Reading a binder against the plasmid maintenance system killer protein, one variant at a time

The target is the plasmid maintenance system killer protein from Corynebacterium.

Target sequence: MEFRRNSLRRFHTNGVPPKYIPPELRAAARRKLVMIARATNINDLRIPPANHLERLSGNLDGYYSIRVNAQWRIIFIWTEKGAVDVEFTDYHH

Starting binder, 86 residues: MPKGEELEEWYKEAKGEFRILFLVFIAMSYYKEGNYKKARKWAKKFFEVLEGSKGAREFMEDFLEDEGQYKEFFERVKELYKEALQ

Computed backbone of the complex, before any changes:
């Protein structure tokens, strides 16, 4: 699994939270990262249904997202080797 | 909630630890659809796999601890399993 930034990689591997992730979301975000890392097929991430797995379009064409909450998502590109360019992002729309 | 048939199609391609999750959600999806015959069938399959695999039990325990909102699904599927046994 490959991350857009090193602080997110360290969070996944060592539990060191990056400053840009709200403290109240850190446990949930890390659990979702573990789920993405364990998936072997993109459709695995359709469960639990609360992930709201969706394929993005426009300038994020080729990305998938799953929700951490109503405002924050994890986005990634899905490859045969798993998720790449993994990032935690604020959905503000 | 995805339909039971959709979950079955994804289950066919699922590998490793995620397979046990598909089974509990297939059973629960058919239950919510009112297809109790299939719900009991898949509940039975779920518990047969769970009882036969330490890895499946550990993964399911971790999932329910992390995603506690789904504990009631597990309990419902457990009741369906009991019904399937008579």
């Amino acid at each position: 699994m490959e991350f857009r930034r090193n602080s997110l990689r360290r969070f996944h591997t060592n539990g060191v939270p990056p400053k840009y992730i709200p403290p109240e979301l850190r446990a949930a975000a890390r659990r979702k990262l573990v789920m993405i890392a364990r998936a072997t097929n993109i459709n695995d991430l359709r469960i639990p249904p609360a992930n709201h797995l969706e394929r993005l379009s426009g300038n994020l064409d080729g990305y998938y997202s799953i929700r951490v909450n109503a405002q924050w998502r994890i986005i990634f590109i899905w490859t045969e080797k798993g998720a790449v360019d993994v990032e935690f992002t604020d959905y503000h729309h | 909630m995805p339909k039971g048939e959709e979950l079955e199609e994804w289950y066919k391609e699922a590998k490793g630890e995620f397979r046990i999750l598909f089974l509990v959600f297939i059973a629960m999806s058919y239950y919510k659809e009112g297809n109790y015959k299939k719900a009991r069938k898949w509940a039975k399959k779920f518990f047969e796999v769970l009882e036969g695999s330490k890895g499946a039990r550990e993964f399911m325990e971790d999932f329910l601890e992390d995603e506690g909102q789904y504990k009631e699904f597990f309990e419902r599927v457990k009741e369906l399993y009991k019904e399937a046994l008579q």

The structures and the outcomes here are all computed, not measured, so read every statement about binding as a prediction.

1. The starting binder is the first current lead, and a variant replaces it only if it is predicted to bind better. Leu21, in the binder's second helix, packs against the target's Ile47, and Phe63, in the fourth helix, rests on the target's Pro48. What happens if both become larger aromatics, through L21Y and F63W? The variant is a much poorer predicted binder, and the lead stays. The model no longer places the binder reliably, so no new contacts can be read. Perhaps the added bulk is hard to fit where smaller side chains sat, though the pair can't be separated.

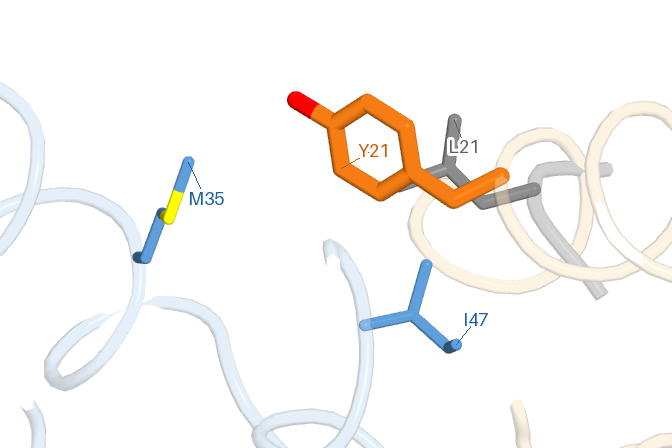
Close-up of L21Y with the target's Met35 and Ile47, showing the old side chain in gray, the new one in orange and the target's residues in blue. Throughout, dashed lines are the polar contacts of just the one model drawn; the text follows the consensus of the predictions, so the two can differ.

2. Glu17, in the second helix, forms a salt bridge with the target's Arg38, one turn before Leu21 and its contact with Ile47. Suppose E17D shortens the acid while L21E puts a new acid in place of the leucine. Does extra negative charge help here? The pair is predicted to be strongly harmful, and the lead is unchanged. No dependable pose comes back. A likely reason is that a charged side chain is a poor partner for greasy Ile47, but the shorter acid at 17 may share the blame.

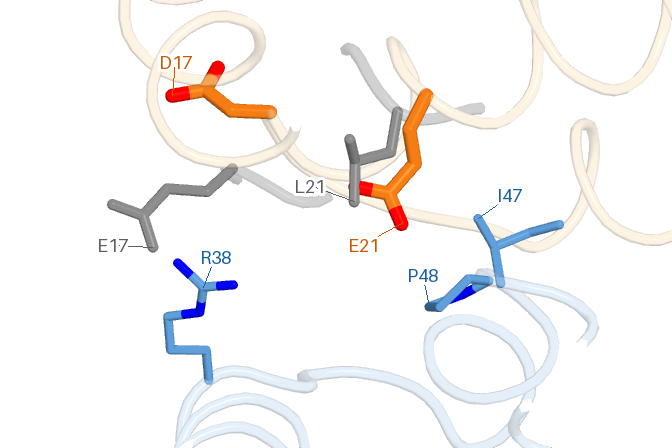
Close-up of L21E and E17D with the target's Arg38, Ile47 and Pro48.

3. Three mutations now arrive together: A14Q, D66Q and Y70M. Ala14, in a loop, only grazes the target's Asp44; Asp66, in the fourth helix, lies against Arg31; Tyr70, in the fifth, covers Pro48 and Pro49. Can the binder trade an aromatic for a flexible methionine at 70? This variant is a far poorer predicted binder than the current lead, which is kept. Gln14 makes only slight contact with Asn41, Asn43 and Asp44. Gln66 still lies on Arg31, and its backbone adds a hydrogen bond there. Met70, however, holds nothing steadily, so the lost cover over the prolines is the likeliest cause.

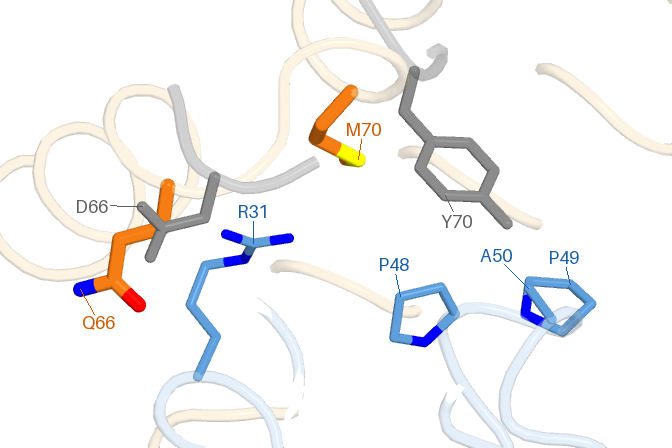
Close-up of Y70M and D66Q with the target's Arg31, Pro48, Pro49 and Ala50.

4. Phe18 sits in the middle of the second helix and touches much of the target: Met35, Arg38, Ala39 and Asp44. Phe22, one turn on, packs against Asp44 and Ile47. What if F18I removes one ring while F22W enlarges the other? The current lead survives, because the variant is predicted to bind much less well. Its placement on the target is too uncertain to read contacts from. Isoleucine is smaller than phenylalanine and has no ring, so it may not span the same surface, but the tryptophan could equally be at fault.

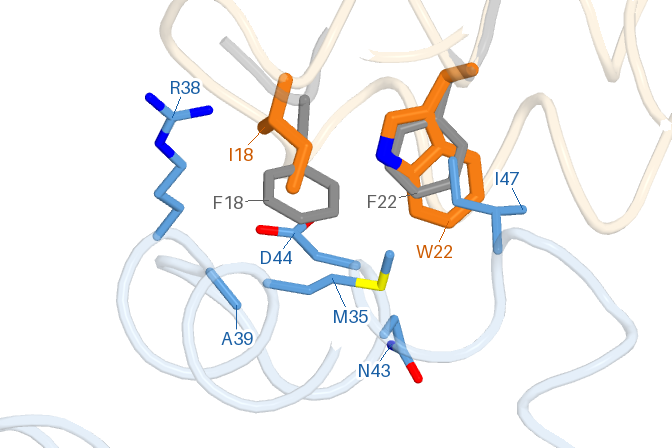
Close-up of F18I and F22W, with the variant laid onto the earlier design's pose, beside the target's Met35, Arg38, Ala39, Asn43, Asp44 and Ile47.

5. Trp10, in the first helix, lies against the target's Asn43 and Arg46. Gln69, in the fifth, only brushes Ala50. Would leucine do in both places, as W10L and Q69L? The variant is much the poorer predicted binder, so neither mutation is carried forward. Yet Leu10 still packs on Asn43 and Arg46, and the binder's Glu6 even gains a salt bridge with Arg46. Leu69 makes no lasting contact, but little was there to lose. The contacts don't account for so large a drop.

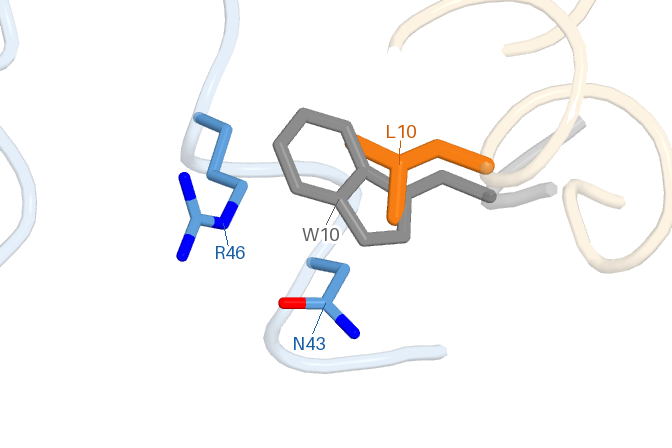
Close-up of W10L with the target's Asn43 and Arg46.

6. Two salt bridges are at stake next: Glu17 with the target's Arg38, and Glu67, in a loop, with Lys32. Phe59, in the fourth helix, also packs on Arg38. How does the binder fare with E17P, F59L and E67D together? It is a poorer predicted binder, though the drop is less severe than those before, and the lead remains. Pro17 rests on Arg38 without pairing with its charge, Leu59 hardly reaches it, and Asp67 finds no steady partner. The backbones of Lys15, Gly16 and Asp66 gain hydrogen bonds, the first two to Asp44 and the last to Arg31, while Trp10 and Phe18 give up some packing. Losing both charge pairs is a plausible reason.

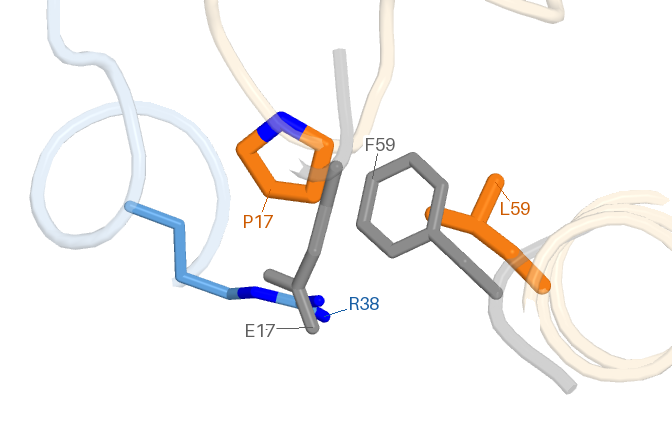
Close-up of E17P and F59L with the target's Arg38.

7. How much does one hydroxyl matter? Y70F removes it from Tyr70, which packs on the target's Pro48 and Pro49, while F59A cuts away the ring that Phe59 lays on Arg38. Together they are predicted to be very harmful, and the lead holds. The variant has no pose firm enough to show new contacts. Alanine leaves little side chain to cover Arg38, which may be part of the cause, but the tyrosine's hydroxyl can't be ruled out.

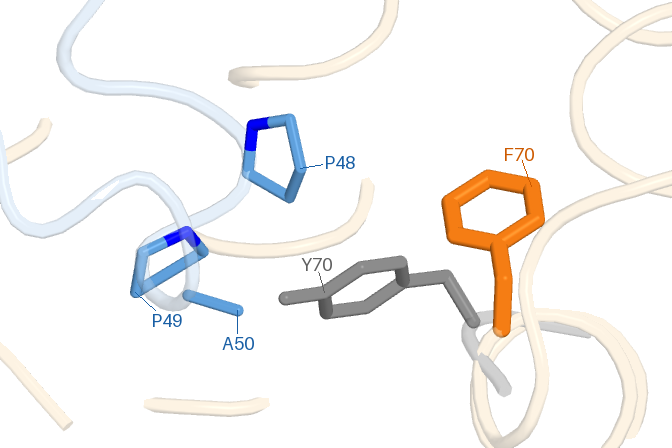
Close-up of Y70F with the target's Pro48, Pro49 and Ala50.

8. Phe25, near the end of the second helix, packs on a greasy patch of the target: Ile47, Pro48 and Pro49. Is leucine, also greasy but without a ring, enough there? F25L tests this alongside P2E, at a loop residue that just meets Pro49, and D66Q, at the residue lying on Arg31. The variant is a far poorer predicted binder, and the current lead goes on unaltered. Its modelled position is not trustworthy, so the new side chains' contacts stay unknown. The loss of the ring beside the prolines is one candidate; the new charge at position 2 is another.

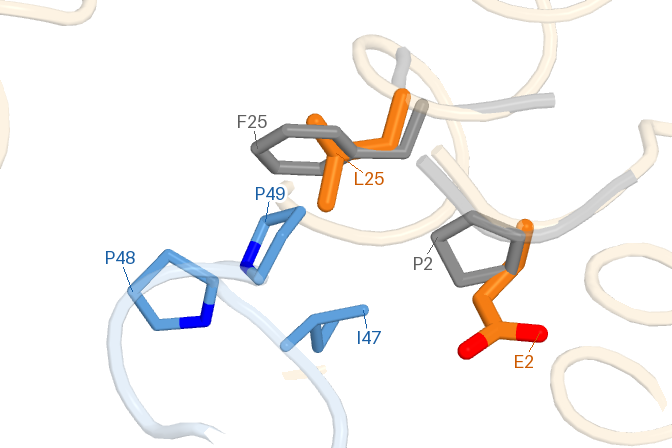
Close-up of F25L and P2E with the target's Ile47, Pro48 and Pro49.

9. Now F18Y adds a hydroxyl to the ring touching Met35, Arg38, Ala39 and Asp44, F22V shrinks the side chain on Asp44 and Ile47, and Y70F takes the hydroxyl off the tyrosine on Pro48 and Pro49. Which way does the balance tip? Strongly downward: this is a much poorer predicted binder, and the lead stays. Tyr18 actually does well, keeping its contacts, adding Leu45 and Ile47, and hydrogen-bonding to the backbone of Asp44 and Ile47. But Val22 barely meets Ile47, Phe70 has no steady contact, and Trp10 swaps Asn43 for Ile47. Phe59 gains Val34. The losses at 22 and 70 probably outweigh the gains.

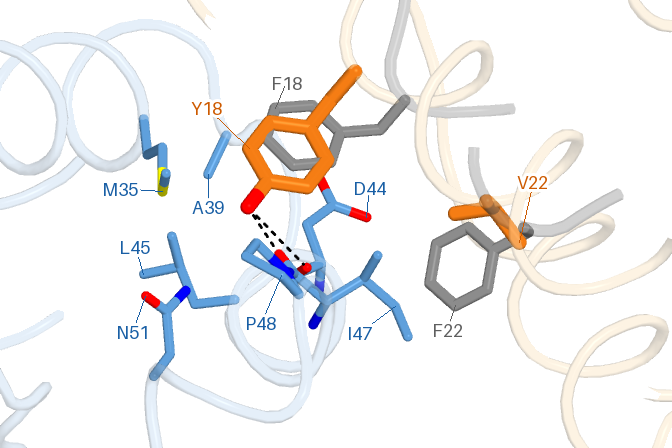
Close-up of F18Y and F22V with the target's Met35, Ala39, Asp44, Leu45, Ile47, Pro48 and Asn51.

10. Consider the same helix with both of its later rings replaced. F22M puts a flexible chain where phenylalanine meets Asp44 and Ile47, and F25N puts a small polar one against Ile47, Pro48 and Pro49. Does the target accept them? The prediction is a much weaker binder, and the lead is retained. The complex can't be placed with any assurance. Asparagine is a poor match for such a greasy patch, which may explain the result, though the methionine is not cleared.

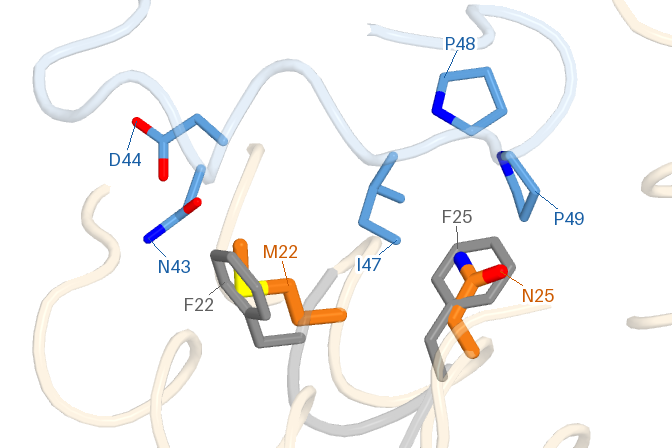
Close-up of F22M and F25N with the target's Asn43, Asp44, Ile47, Pro48 and Pro49.

11. Ala14 has only a slight contact with the target's Asp44. Could a larger side chain, A14L, find more to hold, while F63H swaps the ring on Pro48 for a more polar one? The variant is predicted to be a far poorer binder, so the lead keeps both original residues. With no reliable pose, what Leu14 and His63 touch is unknown. Histidine's polarity may suit Pro48 less well than phenylalanine does, but leucine beside an acidic residue is suspect too.

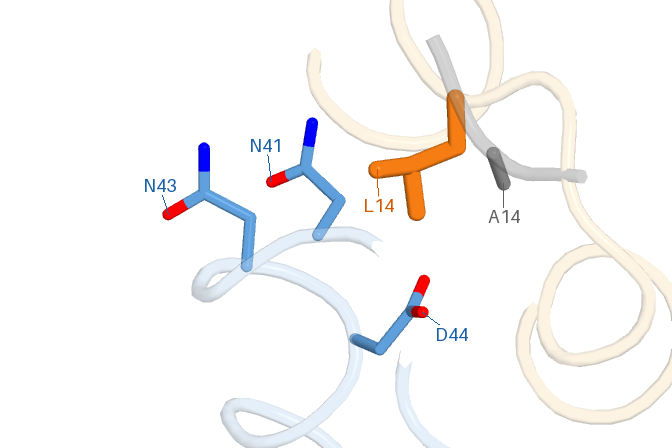
Close-up of A14L with the target's Asn41, Asn43 and Asp44.

12. What if the second helix stays greasy but its side chains change shape? F18L faces Met35, Arg38, Ala39 and Asp44; L21F faces Ile47; F25M faces Ile47, Pro48 and Pro49. The three together are predicted to be highly harmful, and the current lead is untouched. Again the model can't settle on a position. Since every replacement is hydrophobic, shape and size are likelier culprits than polarity, but the result doesn't say which position matters most.

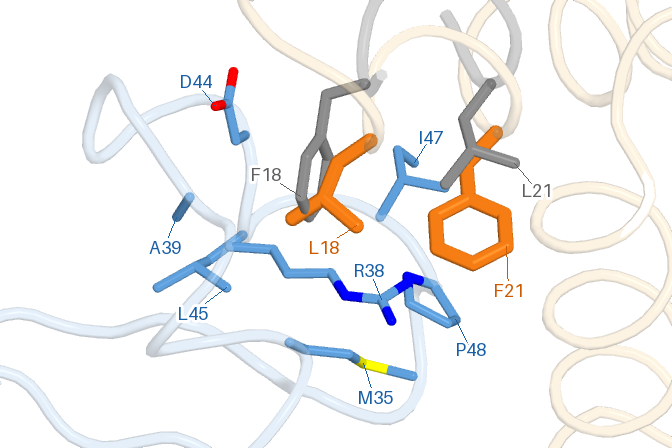
Close-up of F18L and L21F with the target's Met35, Arg38, Ala39, Asp44, Leu45, Ile47 and Pro48.

13. In the first helix, Leu7 just reaches Ile47 and Trp10 packs on Asn43 and Arg46. Lys15, in the loop that follows, brushes Thr40. Can L7F make up for W10I, with K15Q alongside? The variant turns out a much poorer predicted binder, and the lead persists. Phe7 does pack on Ile47, and elsewhere Asp62 pairs with Arg38, the backbone of Asp66 bonds to Arg31 and Glu67 packs on Met35. Gln15 touches Thr40 and Asp44 only lightly. Ile10, though, scarcely meets Asn43 and Arg46, perhaps because it is too small to replace tryptophan.

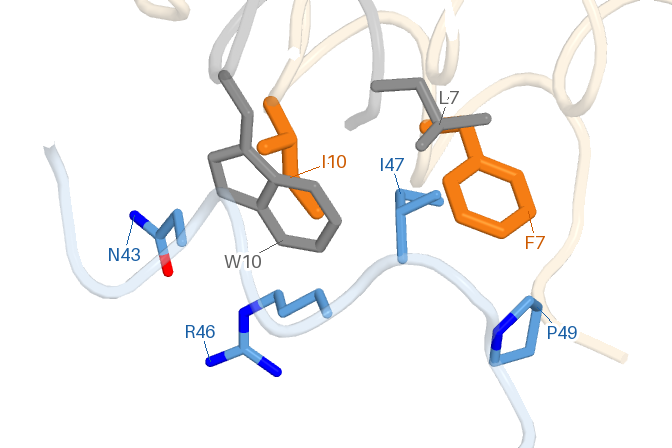
Close-up of W10I and L7F with the target's Asn43, Arg46, Ile47 and Pro49.

14. Phe22 packs on Asp44 and Ile47, and Asp66 on Arg31. What does F22Y do by adding a hydroxyl near an acid, while D66Q exchanges a charge for a neutral amide? This variant is a better predicted binder and becomes the current lead, with both mutations carried forward. Tyr22 keeps its packing, and its side chain hydrogen-bonds to both the side chain and the backbone of Asp44. Gln66 still packs on Arg31 and now hydrogen-bonds to it. Phe18 reaches Ile47 as well. Polar groups that bond without giving up packing are a likely reason, though the two mutations' shares are unknown.

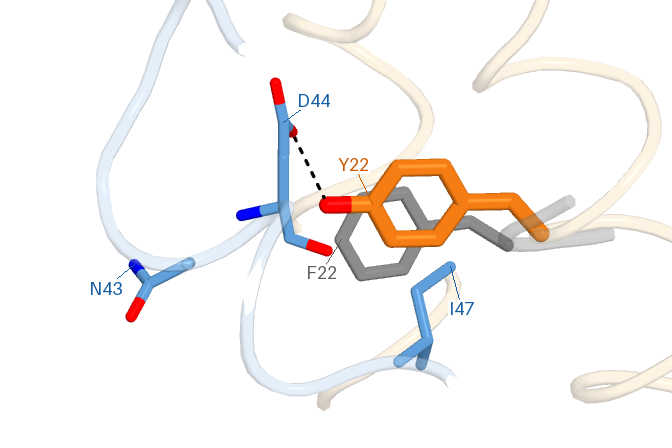
Close-up of F22Y with the target's Asn43, Asp44 and Ile47.

15. In this new lead, Phe25 packs on Pro48 and Pro49, and Leu7 has a light contact with Ile47. Will beta-branched side chains serve, as F25V and L7I? The variant is a poorer predicted binder, by a moderate margin, and the lead stays. Val25 turns to Ile47 and leaves the prolines, while Ile7 touches Ile47 as lightly as before. Trp10 and Leu21 gain packing on Ile47, but Phe18 loses it, and Tyr70 loses Ala50. Valine is probably too small to cover the prolines as phenylalanine does.

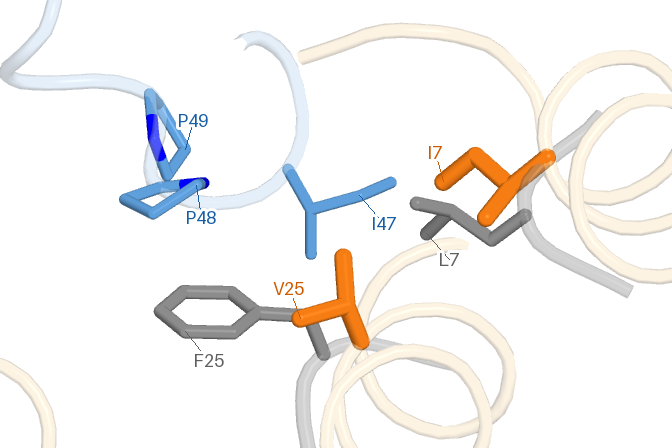
Close-up of F25V and L7I with the target's Ile47, Pro48 and Pro49.

16. Phe63 packs on Met35 and Pro48 in the current lead, not far from positively charged Arg38. Is an acid a good exchange there? F63E tries it, together with F25L at the side chain on Pro48 and Pro49. The pair is predicted to be very harmful, and the lead is kept. Glu63 does form a salt bridge with Arg38, and Leu25 packs on Ile47. But Met1 and Tyr70 both lose Pro49, and Glu67 loses its salt bridge with Lys32. One new charge pair seems not to repay the lost cover over the prolines.

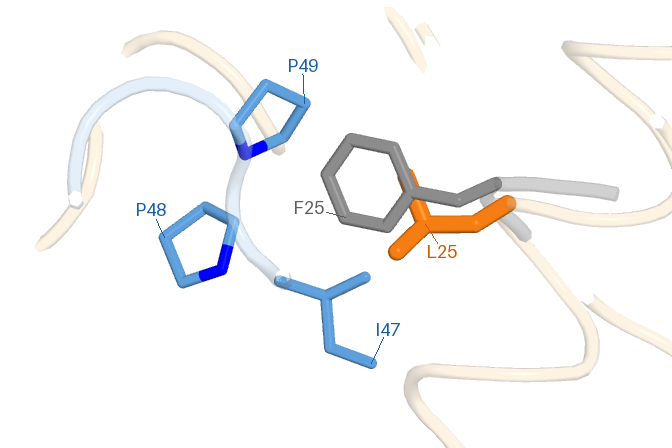
Close-up of F25L with the target's Ile47, Pro48 and Pro49.

17. Do mutations away from the interface matter? Val24, in the second helix, and Phe46, in the third, have no steady contact with the target, and Phe59 barely meets Arg38. The variant carries V24F, F46L and F59Y. It is a better predicted binder and takes over as the current lead, with all three mutations kept. Yet Phe24 and Leu46 still touch nothing steadily, and Tyr59 lets go of Arg38. The contacts don't explain the gain, and none of the three can be credited alone.

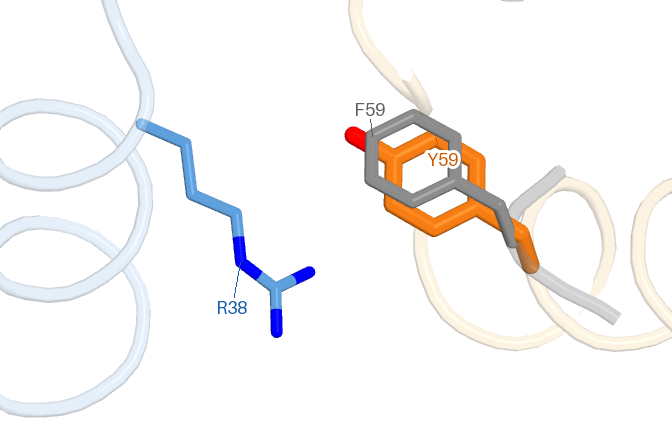
Close-up of F59Y with the target's Arg38.

That last variant is the overall best. It differs from the starting binder by F22Y, V24F, F46L, F59Y and D66Q, and is predicted to bind far better.

Final design: MPKGEELEEWYKEAKGEFRILYLFFIAMSYYKEGNYKKARKWAKKLFEVLEGSKGAREYMEDFLEQEGQYKEFFERVKELYKEALQ

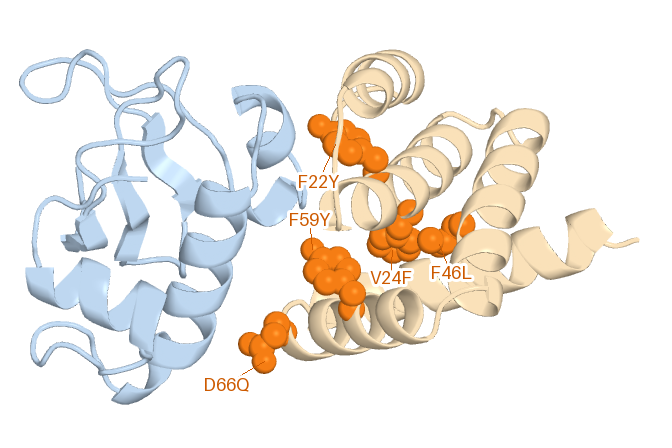
The whole final complex, with the target in pale blue, the binder in pale orange and the side chains that differ from the start as orange spheres.

What does this target want from a binder? The predictions favor a greasy, largely aromatic face on the second helix. Phe18 covers Met35, Arg38, Ala39, Asp44 and Ile47, and Phe25 covers Ile47, Pro48 and Pro49. Every replacement tried at either position sits in a poorer variant, including a Tyr18 that made more contacts. Position 22 favors an aromatic that can also hydrogen-bond to Asp44: tyrosine appears in a better variant, while tryptophan, valine and methionine appear in poorer ones.

Around that face, Phe63 and Tyr70 cover the prolines, and Trp10 lies on Asn43 and Arg46. No substitute at these positions appears in a better variant. Glu17 and Glu67 suit Arg38 and Lys32, so the predictions favor keeping acids of that length. Position 66 is less clear: glutamine against Arg31 occurs in both better and poorer variants.

Best avoided, on these predictions, are charged or small polar side chains against Ile47 and the prolines, and small aliphatic ones where a ring now sits. Leu21 is also best left alone, since larger and charged replacements both accompany losses. All these lessons keep some doubt, because every variant combines mutations and none isolates a single one.